Student: Let's start with the target, a DUF1902 domain-containing protein from Yersiniaceae, shown here perhaps as a single domain: MKNLRCMIYPQNGVIVAICLDLSLAAQSDSMQKARDALEEQIADYLQEAGAEPEHTEAMLRRRAPFSLWVKYYRIALLMKLNLPKGLSSVFTEPCPAL
The starting binder is a nanobody, and both chains are numbered sequentially as shown: QVQLVESVGGLVQPGDSLRLSCAASGPTFDTYNMAWFRQVPGKEREFVSHILTNGVAFYADSVEGRFTISRDSAKRTVYLQMNTLAPEDTAAYYCAALSDSAYRFDDPDAYASWGQGTLVTVSS

Computed backbone of the complex, before any changes:
């Protein structure tokens, strides 16, 4: 089982949640709603992608733009060092093998 | 279903700027995430930029720092400001809309509504 790398952060008056491994983005007015929306997007995407098991590895290999990865690792470093990060955090979502 | 119409593109010189617009028709513009893709003949459509309904934007690595996507809800229009254009930016540019979040924002197969495309040529 592979873990999908995700981040959540405030921007432009809303909460943005991104799955970097799958290039999925959701937004909402609260942390819980944004995360729930992203998790629903992940489940829907994996269901569609998983219908083609011989191509599953290639579909999961594609990566989000570099600037988003910079943001992800910046937040991860702040969390590891217990430094101020506001509402931002990184987390993982499970990706069952298909 | 939203209908999308891009502005006329153009022929420009390297280093020039050009702004594309994409007018959307339909009552639900504010519910669509919008994107720009581009296509060179003989190649598949390439992701350029994506903008969420709240204005948060993402860019392909090849255009980040040079291109800016924006949206105007009152005019039901999405824009692509293209600065520091190079011959490698020569392509047909397509506006696209996504209301279903089941697909990747940088995957052209995720988008159901497309403009007809507009040609941008950067001569050398």
């Amino acid at each position: 089982m592979k873990n999908l790398r995700c981040m959540i952060y405030p921007q432009n008056g809303v909460i943005v949640a991104i799955c970097l491994d799958l290039s999925l983005a959701a937004q909402s007015d609260s942390m819980q709603k944004a995360r729930d929306a992203l998790e629903e997007q992940i489940a829907d995407y994996l269901q569609e992608a998983g219908a083609e098991p011989e191509h599953t590895e290639a579909m999961l290999r594609r990566r989000a733009p570099f600037s988003l990865w910079v943001k992800y690792y910046r937040i991860a470093l702040l969390m590891k060092l217990n430094l101020p990060k506001g509402l931002s955090s990184v987390f993982t979502e499970p990706c069952p093998a298909l | 279903q939203v209908q999308l119409v891009e502005s006329v593109g153009g022929l420009v010189q390297p280093g020039d700027s050009l702004r594309l617009s994409c007018a959307a028709s339909g009552p639900t513009f504010d519910t669509y995430n919008m994107a720009w893709f581009r296509q060179v003949p003989g190649k598949e459509r390439e992701f350029v930029s994506h903008i969420l309904t709240n204005g948060v934007a993402f860019y392909a690595d090849s255009v980040e720092g040079r291109f800016t996507i924006s949206r105007d809800s009152a005019k039901r229009t999405v824009y692509l400001q293209m600065n520091t254009l190079a011959p490698e930016d020569t392509a047909a540019y397509y506006c696209a809309a996504l209301s279903d979040s089941a697909y990747r924002f940088d995957d052209p197969d995720a988008y159901a509504s497309w403009g007809q495309g507009t040609l941008v040529t950067v001569s050398s």
How does it sit?

Tutor: Two loops do most of the work. In CDR2, Leu52, Thr53 and Asn54 meet the target's Gln27, Val56 lies against Gln11, Asn12 and Val16, and Phe58 fills a nonpolar patch of Ile18, Ala25 and Leu68. In CDR3, Phe105 pairs backbone to backbone with the target's Ser23 and covers Leu24, Ala25 and Pro65. The Arg104 side chain hydrogen-bonds to Ser23 and to the backbone of Leu22, Met59 and Arg62, although its charge sits uncomfortably near that of Arg62. Framework residues Asp61 and Glu64 add hydrogen bonds to the backbone of Phe66 and to Ser67. All of this, structures and effects alike, is computed by a structure prediction model; no binding has been measured.

Student: The first variant is Tyr59His/Phe105Leu. Tyr59, in CDR2, only grazes the target's Pro65. What happens?

Tutor: The pair is predicted to be strongly deleterious, so the parent stays. The model no longer settles on a reliable pose, leaving no new contacts to read. Leucine keeps position 105 nonpolar but lacks the aromatic ring, which may matter against Leu24, Ala25 and Pro65. The histidine could contribute too.

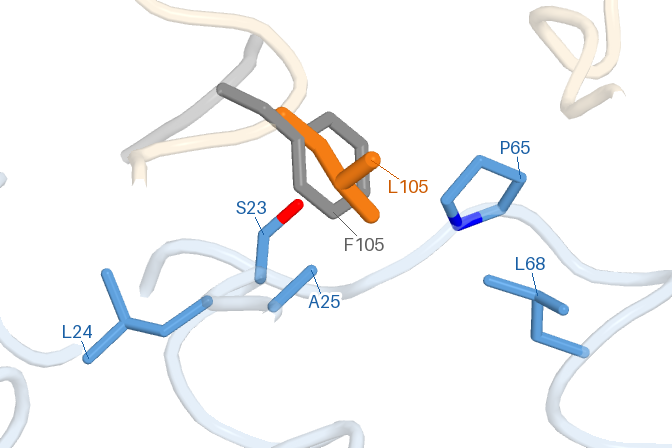
Phe105Leu in close-up, with the old side chain in gray, the new one in orange and the target's Ser23, Leu24, Ala25, Pro65 and Leu68 in blue. In every panel, a dashed line is a polar contact in that particular model; the description keeps to bonds found in a majority of the models.

Student: Now Tyr103Pro/Arg104Gly, in CDR3. Tyr103 rests on the target's Glu48, and Arg104 holds that whole set of hydrogen bonds.

Tutor: Together they are predicted to be about neutral, and the parent is kept. Pro103 now touches Arg62, while Gly104 has no lasting contact. The binder also adopts a different pose, so this doesn't show that Arg104 is dispensable in the original one. Removing a positive charge from beside Arg62 may offset some of what is lost.

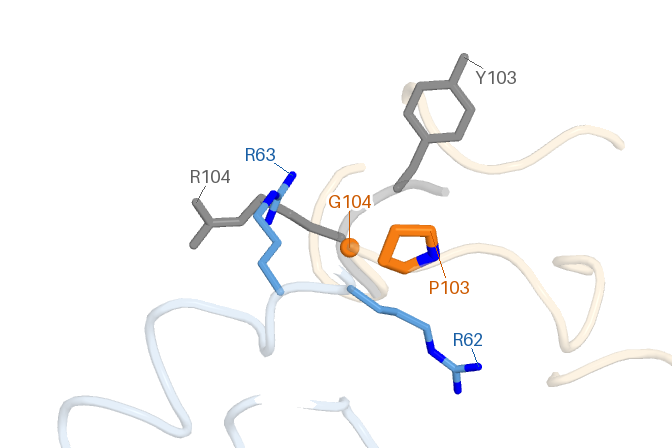
Tyr103Pro/Arg104Gly near the target's Arg62 and Arg63, with the old binder laid onto the new pose.

Student: Next, Phe58Tyr/Phe105Ser, which alters both aromatic anchors, one in each loop.

Tutor: Predicted affinity falls sharply, and the parent stands. No dependable pose remains. Serine is small and polar, a likely poor substitute for a ring against Leu24, Ala25 and Pro65. Tyr58 keeps its ring but adds a hydroxyl, and its share of the loss can't be separated.

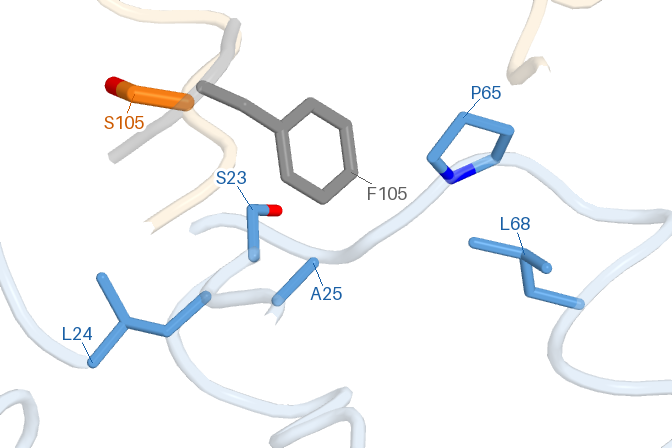
Phe105Ser laid onto the earlier design's pose, beside the target's Ser23, Leu24, Ala25, Pro65 and Leu68.

Student: What about Thr53Ile/Phe105Tyr? Thr53 hydrogen-bonds to the target's Gln27, and tyrosine is at least aromatic.

Tutor: This variant is computed to be highly unfavorable, so the parent is unchanged. The predicted pose is again unreliable. Isoleucine can't make a side-chain hydrogen bond to Gln27, which is one plausible cost; the added hydroxyl at position 105 may be another.

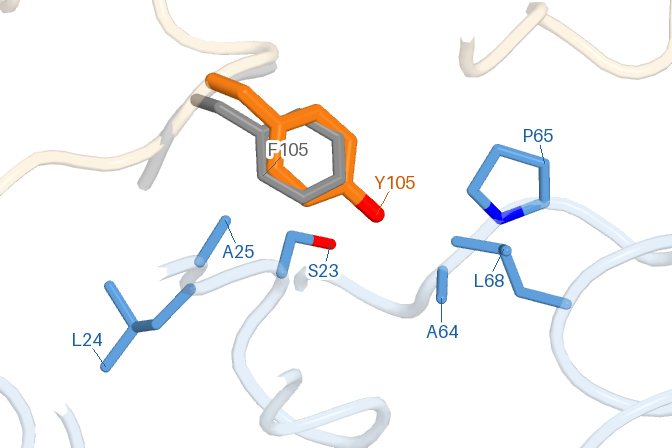
Phe105Tyr near the target's Ser23, Leu24, Ala25, Ala64, Pro65 and Leu68.

Student: Then Tyr103Phe/Asp106Glu, again in CDR3. Asp106 hydrogen-bonds to Ser23 through its side chain and to Arg62 through its backbone.

Tutor: The pair is predicted to be deleterious, and the parent remains. Phe103 shifts to Ala25, with backbone hydrogen bonds there and to Gln41. Glu106 keeps the bond to Ser23 and touches Pro65, but the backbone link to Arg62 is gone. In CDR2, Thr53 loses its bond to Gln27 and Phe58 its contact with Ala25. The extra length of glutamate may help disturb the loop, though neither mutation is tested alone.

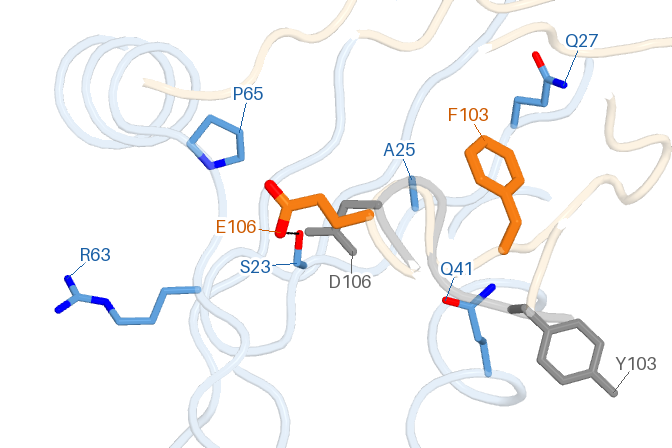
Tyr103Phe/Asp106Glu with the target's Ser23, Ala25, Gln27, Gln41, Arg63 and Pro65, the old binder laid onto the new pose.

Student: Ser101Asp/Phe105Trp puts a larger ring at 105. Ser101, also in CDR3, is only just within reach of the target's Gln41.

Tutor: Predicted affinity falls, so the parent holds. Trp105 actually touches more of the target, adding Ile18, Ala64 and Leu68, and Asp101 pairs by backbone with Gln27. Meanwhile Thr53 loses its bond to Gln27, and Val56 its contact with Val16. Tryptophan's bulk may push CDR2 out of place, so a broader contact isn't necessarily a better one.

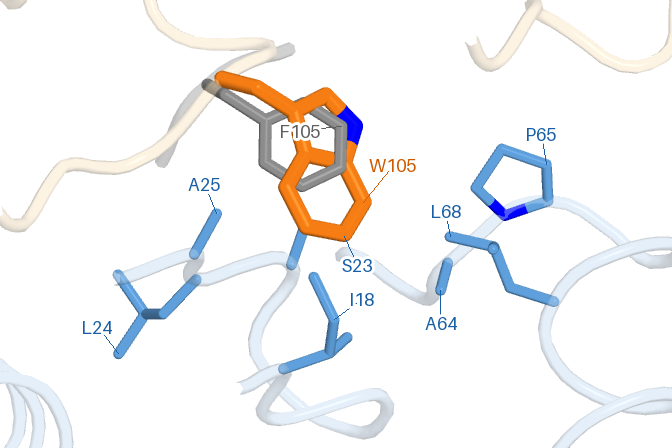
Phe105Trp against the target's Ile18, Ser23, Leu24, Ala25, Ala64, Pro65 and Leu68.

Student: Gly55Asn/Phe105Ser comes next. Gly55 is in CDR2, just brushing the target's Asn12.

Tutor: It is predicted to be severely deleterious, and the parent stays in place. The pose can't be trusted. Serine at 105 has now failed with two different partners, which fits a need for a large nonpolar side chain there. Asparagine at 55 is bulkier than glycine and could add to the harm.

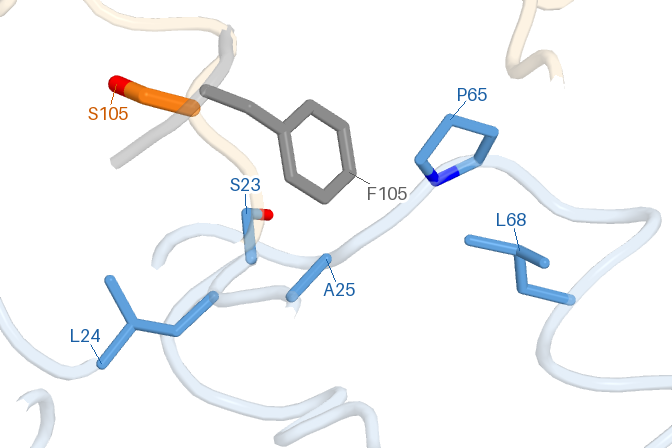
Phe105Ser laid onto the earlier design's pose, with the target's Ser23, Leu24, Ala25, Pro65 and Leu68.

Student: Leu52Ile/Val56Ile looks conservative: two nonpolar CDR2 residues become isoleucine.

Tutor: Even so, the pair is computed to be unfavorable, and the parent is retained. Ile52 merely skims Val16 and Gln27, and Ile56 keeps Gln11 but gives up Asn12 and Val16. Thr53 also loses its bond to Gln27, while Asn54 gains one to the backbone of Gln11. Polarity hasn't changed, so side-chain shape is the likelier problem.

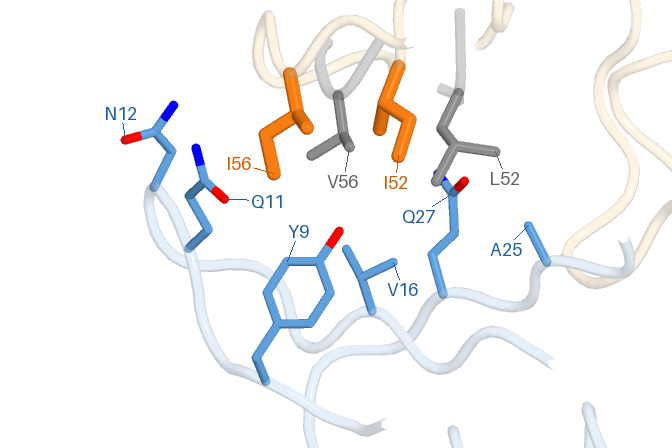
Leu52Ile/Val56Ile around the target's Tyr9, Gln11, Asn12, Val16, Ala25 and Gln27.

Student: Now a single mutation, Asp107Phe. This CDR3 residue lies close to the target's Arg62 without much contact.

Tutor: Predicted affinity falls, and the parent is kept. Phe107 gains contact with Met59 and Arg62, yet Arg104 loses its hydrogen bond to Ser23. Losing a negative charge beside positive Arg62 probably hurts as well. With nothing else changed, the predicted loss belongs to this mutation.

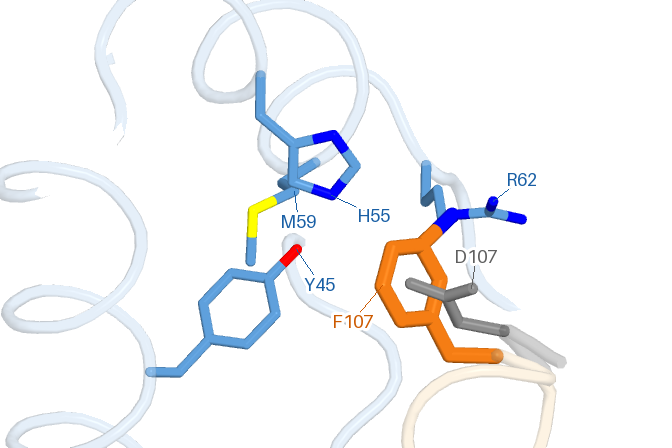
Asp107Phe near the target's Tyr45, His55, Met59 and Arg62.

Student: Phe58Met/Ala102Ser? Methionine is still nonpolar, and Ala102, in CDR3, sits on the target's Asp44.

Tutor: The variant is predicted to be strongly deleterious, so the parent is untouched. The model finds no trustworthy pose. Methionine lacks the ring that Phe58 sets against Ile18, Ala25 and Leu68, a likely cause, though Ala102Ser isn't ruled out.

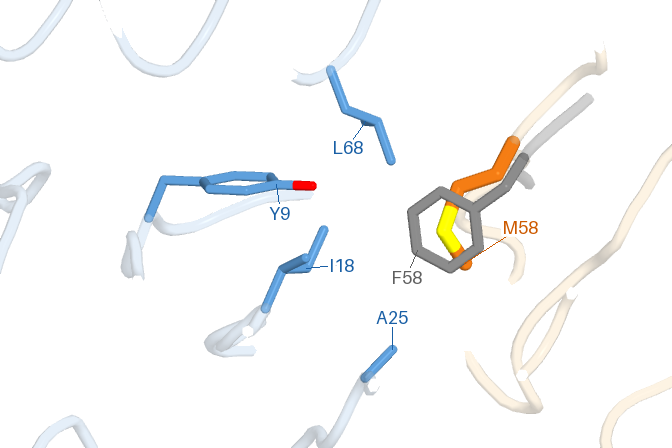
Phe58Met beside the target's Tyr9, Ile18, Ala25 and Leu68.

Student: Val56Ser/Ala102Ile makes one site more polar and the other larger.

Tutor: It is computed to be very unfavorable, and the parent carries on. The pose is lost here too. Serine gives up nonpolar surface that valine offers to Val16, while isoleucine puts greasy bulk beside charged Asp44. Either could be to blame.

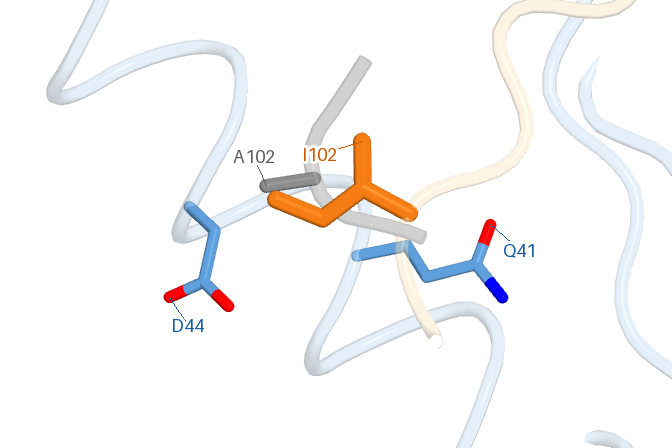
Ala102Ile near the target's Gln41 and Asp44.

Student: Leu98Arg is another single mutation, at the start of CDR3, where leucine has no steady contact with the target.

Tutor: It is predicted to be beneficial, and becomes the new parent. Arg98 doesn't reach the target either. Elsewhere, Asp107 gains a hydrogen bond to His55, and Phe105 loses contact with Leu24. Those small shifts don't fully explain the gain; an effect within the binder itself is possible.

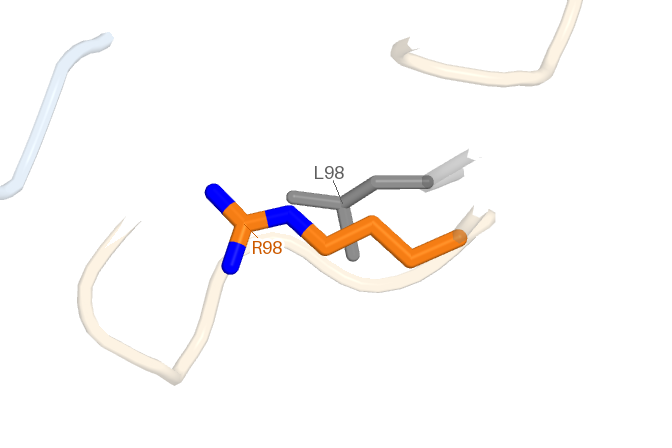
Leu98Arg, with no target residue close enough to be drawn.

Student: On that parent, Leu52Phe/Asn54His changes two CDR2 residues. Leu52 touches the target's Ala25 and Gln27; Asn54 touches Val14 and Gln27.

Tutor: The pair is predicted to be roughly neutral, so the Leu98Arg parent stays. Phe52 extends to Ala26. His54 keeps Val14, hydrogen-bonds to Gln27 and gains a backbone bond to Asn12. Against that, Ser101 loses its bond to Gln41, and Arg104 its contact with Leu22. Gains and losses may simply cancel.

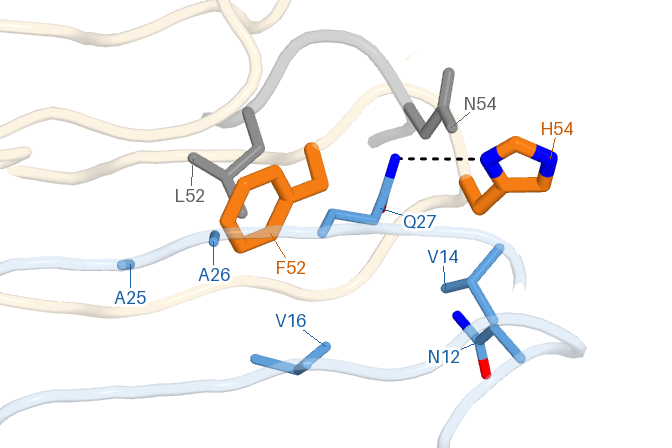
Leu52Phe/Asn54His with the target's Asn12, Val14, Val16, Ala25, Ala26 and Gln27.

Student: Thr28Ser/Leu52Lys pairs a CDR1 residue away from the target with a charge at 52.

Tutor: Predicted affinity falls steeply, and the parent remains. No pose is predicted with confidence. A charged lysine is probably a poor match for a spot where leucine rests on Ala25, while Thr28 has no steady contact to lose.

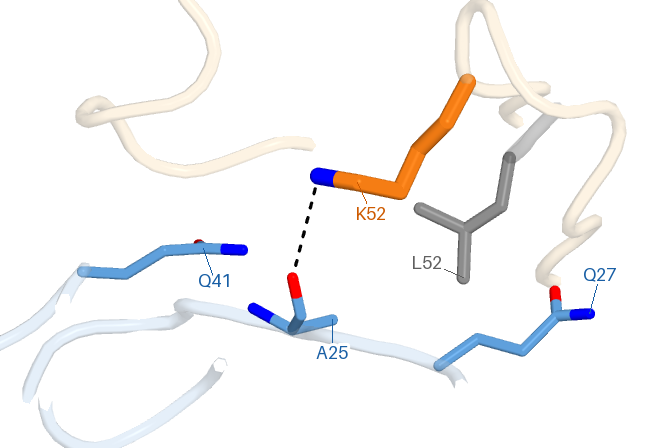
Leu52Lys near the target's Ala25, Gln27 and Gln41.

Student: Asn54His returns, now with Ala110Gly, a CDR3 position with no steady target contact.

Tutor: This variant is computed to be highly favorable, and becomes the parent. His54 makes the same contacts as before, including the backbone bond to Asn12. Gly110 touches nothing, but nearby Asp107 now rests on His55, and Asp109 hydrogen-bonds to it, despite lying near the like charge of Glu52. Glycine's flexibility may help the loop reach His55. The two mutations aren't separated, so neither earns the credit alone.

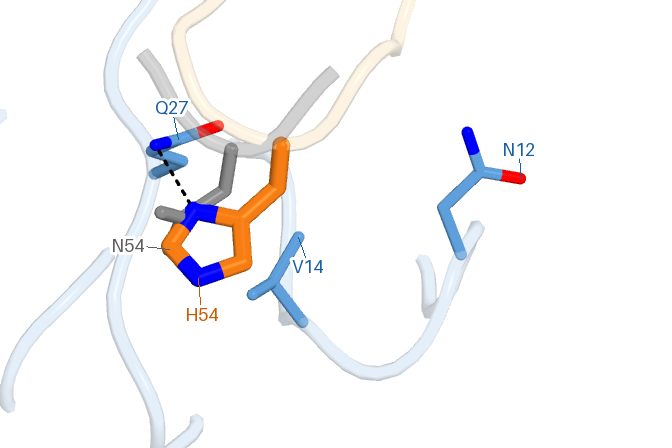
Asn54His with the target's Asn12, Val14 and Gln27.

Student: Tyr103Trp, on its own? In this parent Tyr103 only skims the target's Leu24, Tyr45 and Glu48.

Tutor: It is predicted to be deleterious, and the parent holds. Trp103 sits more firmly on Tyr45 and Glu48, and Asp106 gains a bond to Ser23. But Asp107 loses His55 and Met59, perhaps because the larger ring shifts the loop.

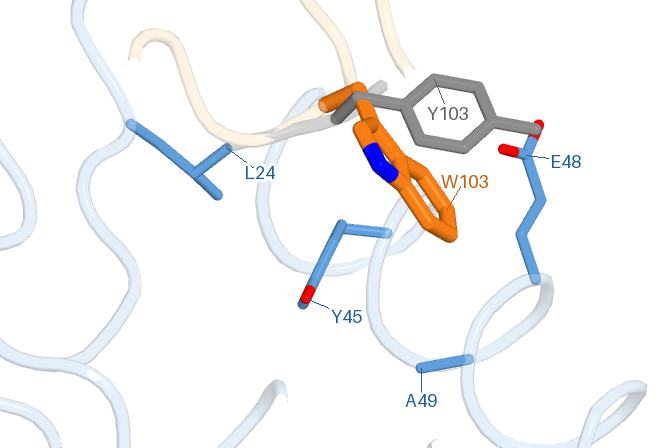
Tyr103Trp near the target's Leu24, Tyr45, Glu48 and Ala49.

Student: And Phe58Val/Ala102Val?

Tutor: Predicted affinity falls greatly, and the parent is kept. Val58 still touches Leu68 and gains Pro65, but loses Ile18 and Ala25; valine is probably too small for this patch. Val102 rests on Asp44, and Asp107 no longer lies against His55. The partner's share is unknown.

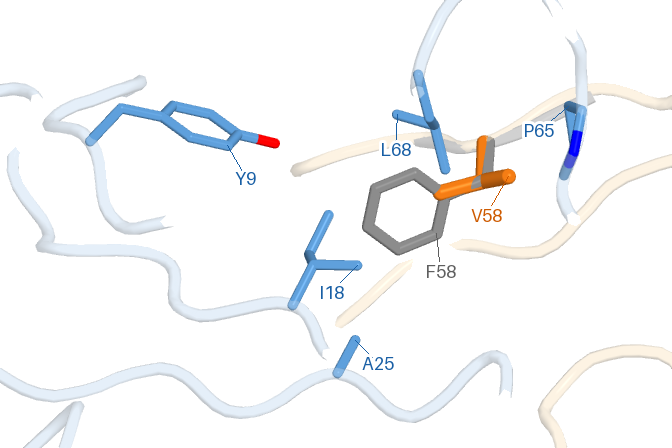
Phe58Val among the target's Tyr9, Ile18, Ala25, Pro65 and Leu68.

Student: Where does that leave the best design?

Tutor: It is the starting nanobody with Asn54His/Leu98Arg/Ala110Gly, predicted to be far better than the start: QVQLVESVGGLVQPGDSLRLSCAASGPTFDTYNMAWFRQVPGKEREFVSHILTHGVAFYADSVEGRFTISRDSAKRTVYLQMNTLAPEDTAAYYCAARSDSAYRFDDPDGYASWGQGTLVTVSS

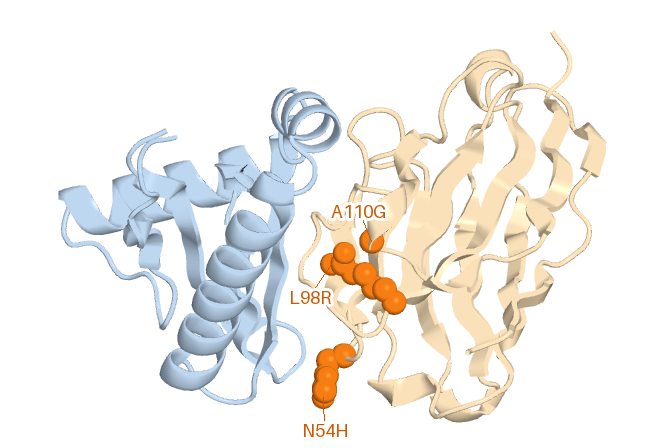
The whole final complex, with the target in pale blue, the binder in pale orange and the side chains that differ from the start as orange spheres.

Student: So what does this target want from a binder?

Tutor: The predictions favor phenylalanine at binder positions 58 and 105, set against the target's nonpolar patch around Ile18, Ala25, Pro65 and Leu68. Every replacement tried at either position scores worse, though always alongside another mutation. Nearby, they favor leucine at 52 and valine at 56: lysine and serine there accompany large losses, the isoleucine pair a plain one, and phenylalanine at 52 is tolerated beside His54. Around Gln27 and Asn12, polar Thr53 and His54 fit well.

In CDR3, the acidic Asp107 suits the side of the target with Arg62 and His55, and swapping it for phenylalanine costs predicted affinity by itself. Arg104 makes many hydrogen bonds, but its importance remains untested in the original pose. Avoid assuming that a bigger ring helps: tryptophan at 103 or 105 gains contact, yet the variant scores worse. And don't overlook positions that never touch the target, since Leu98Arg is predicted to help from a distance, and Ala110Gly may do so too.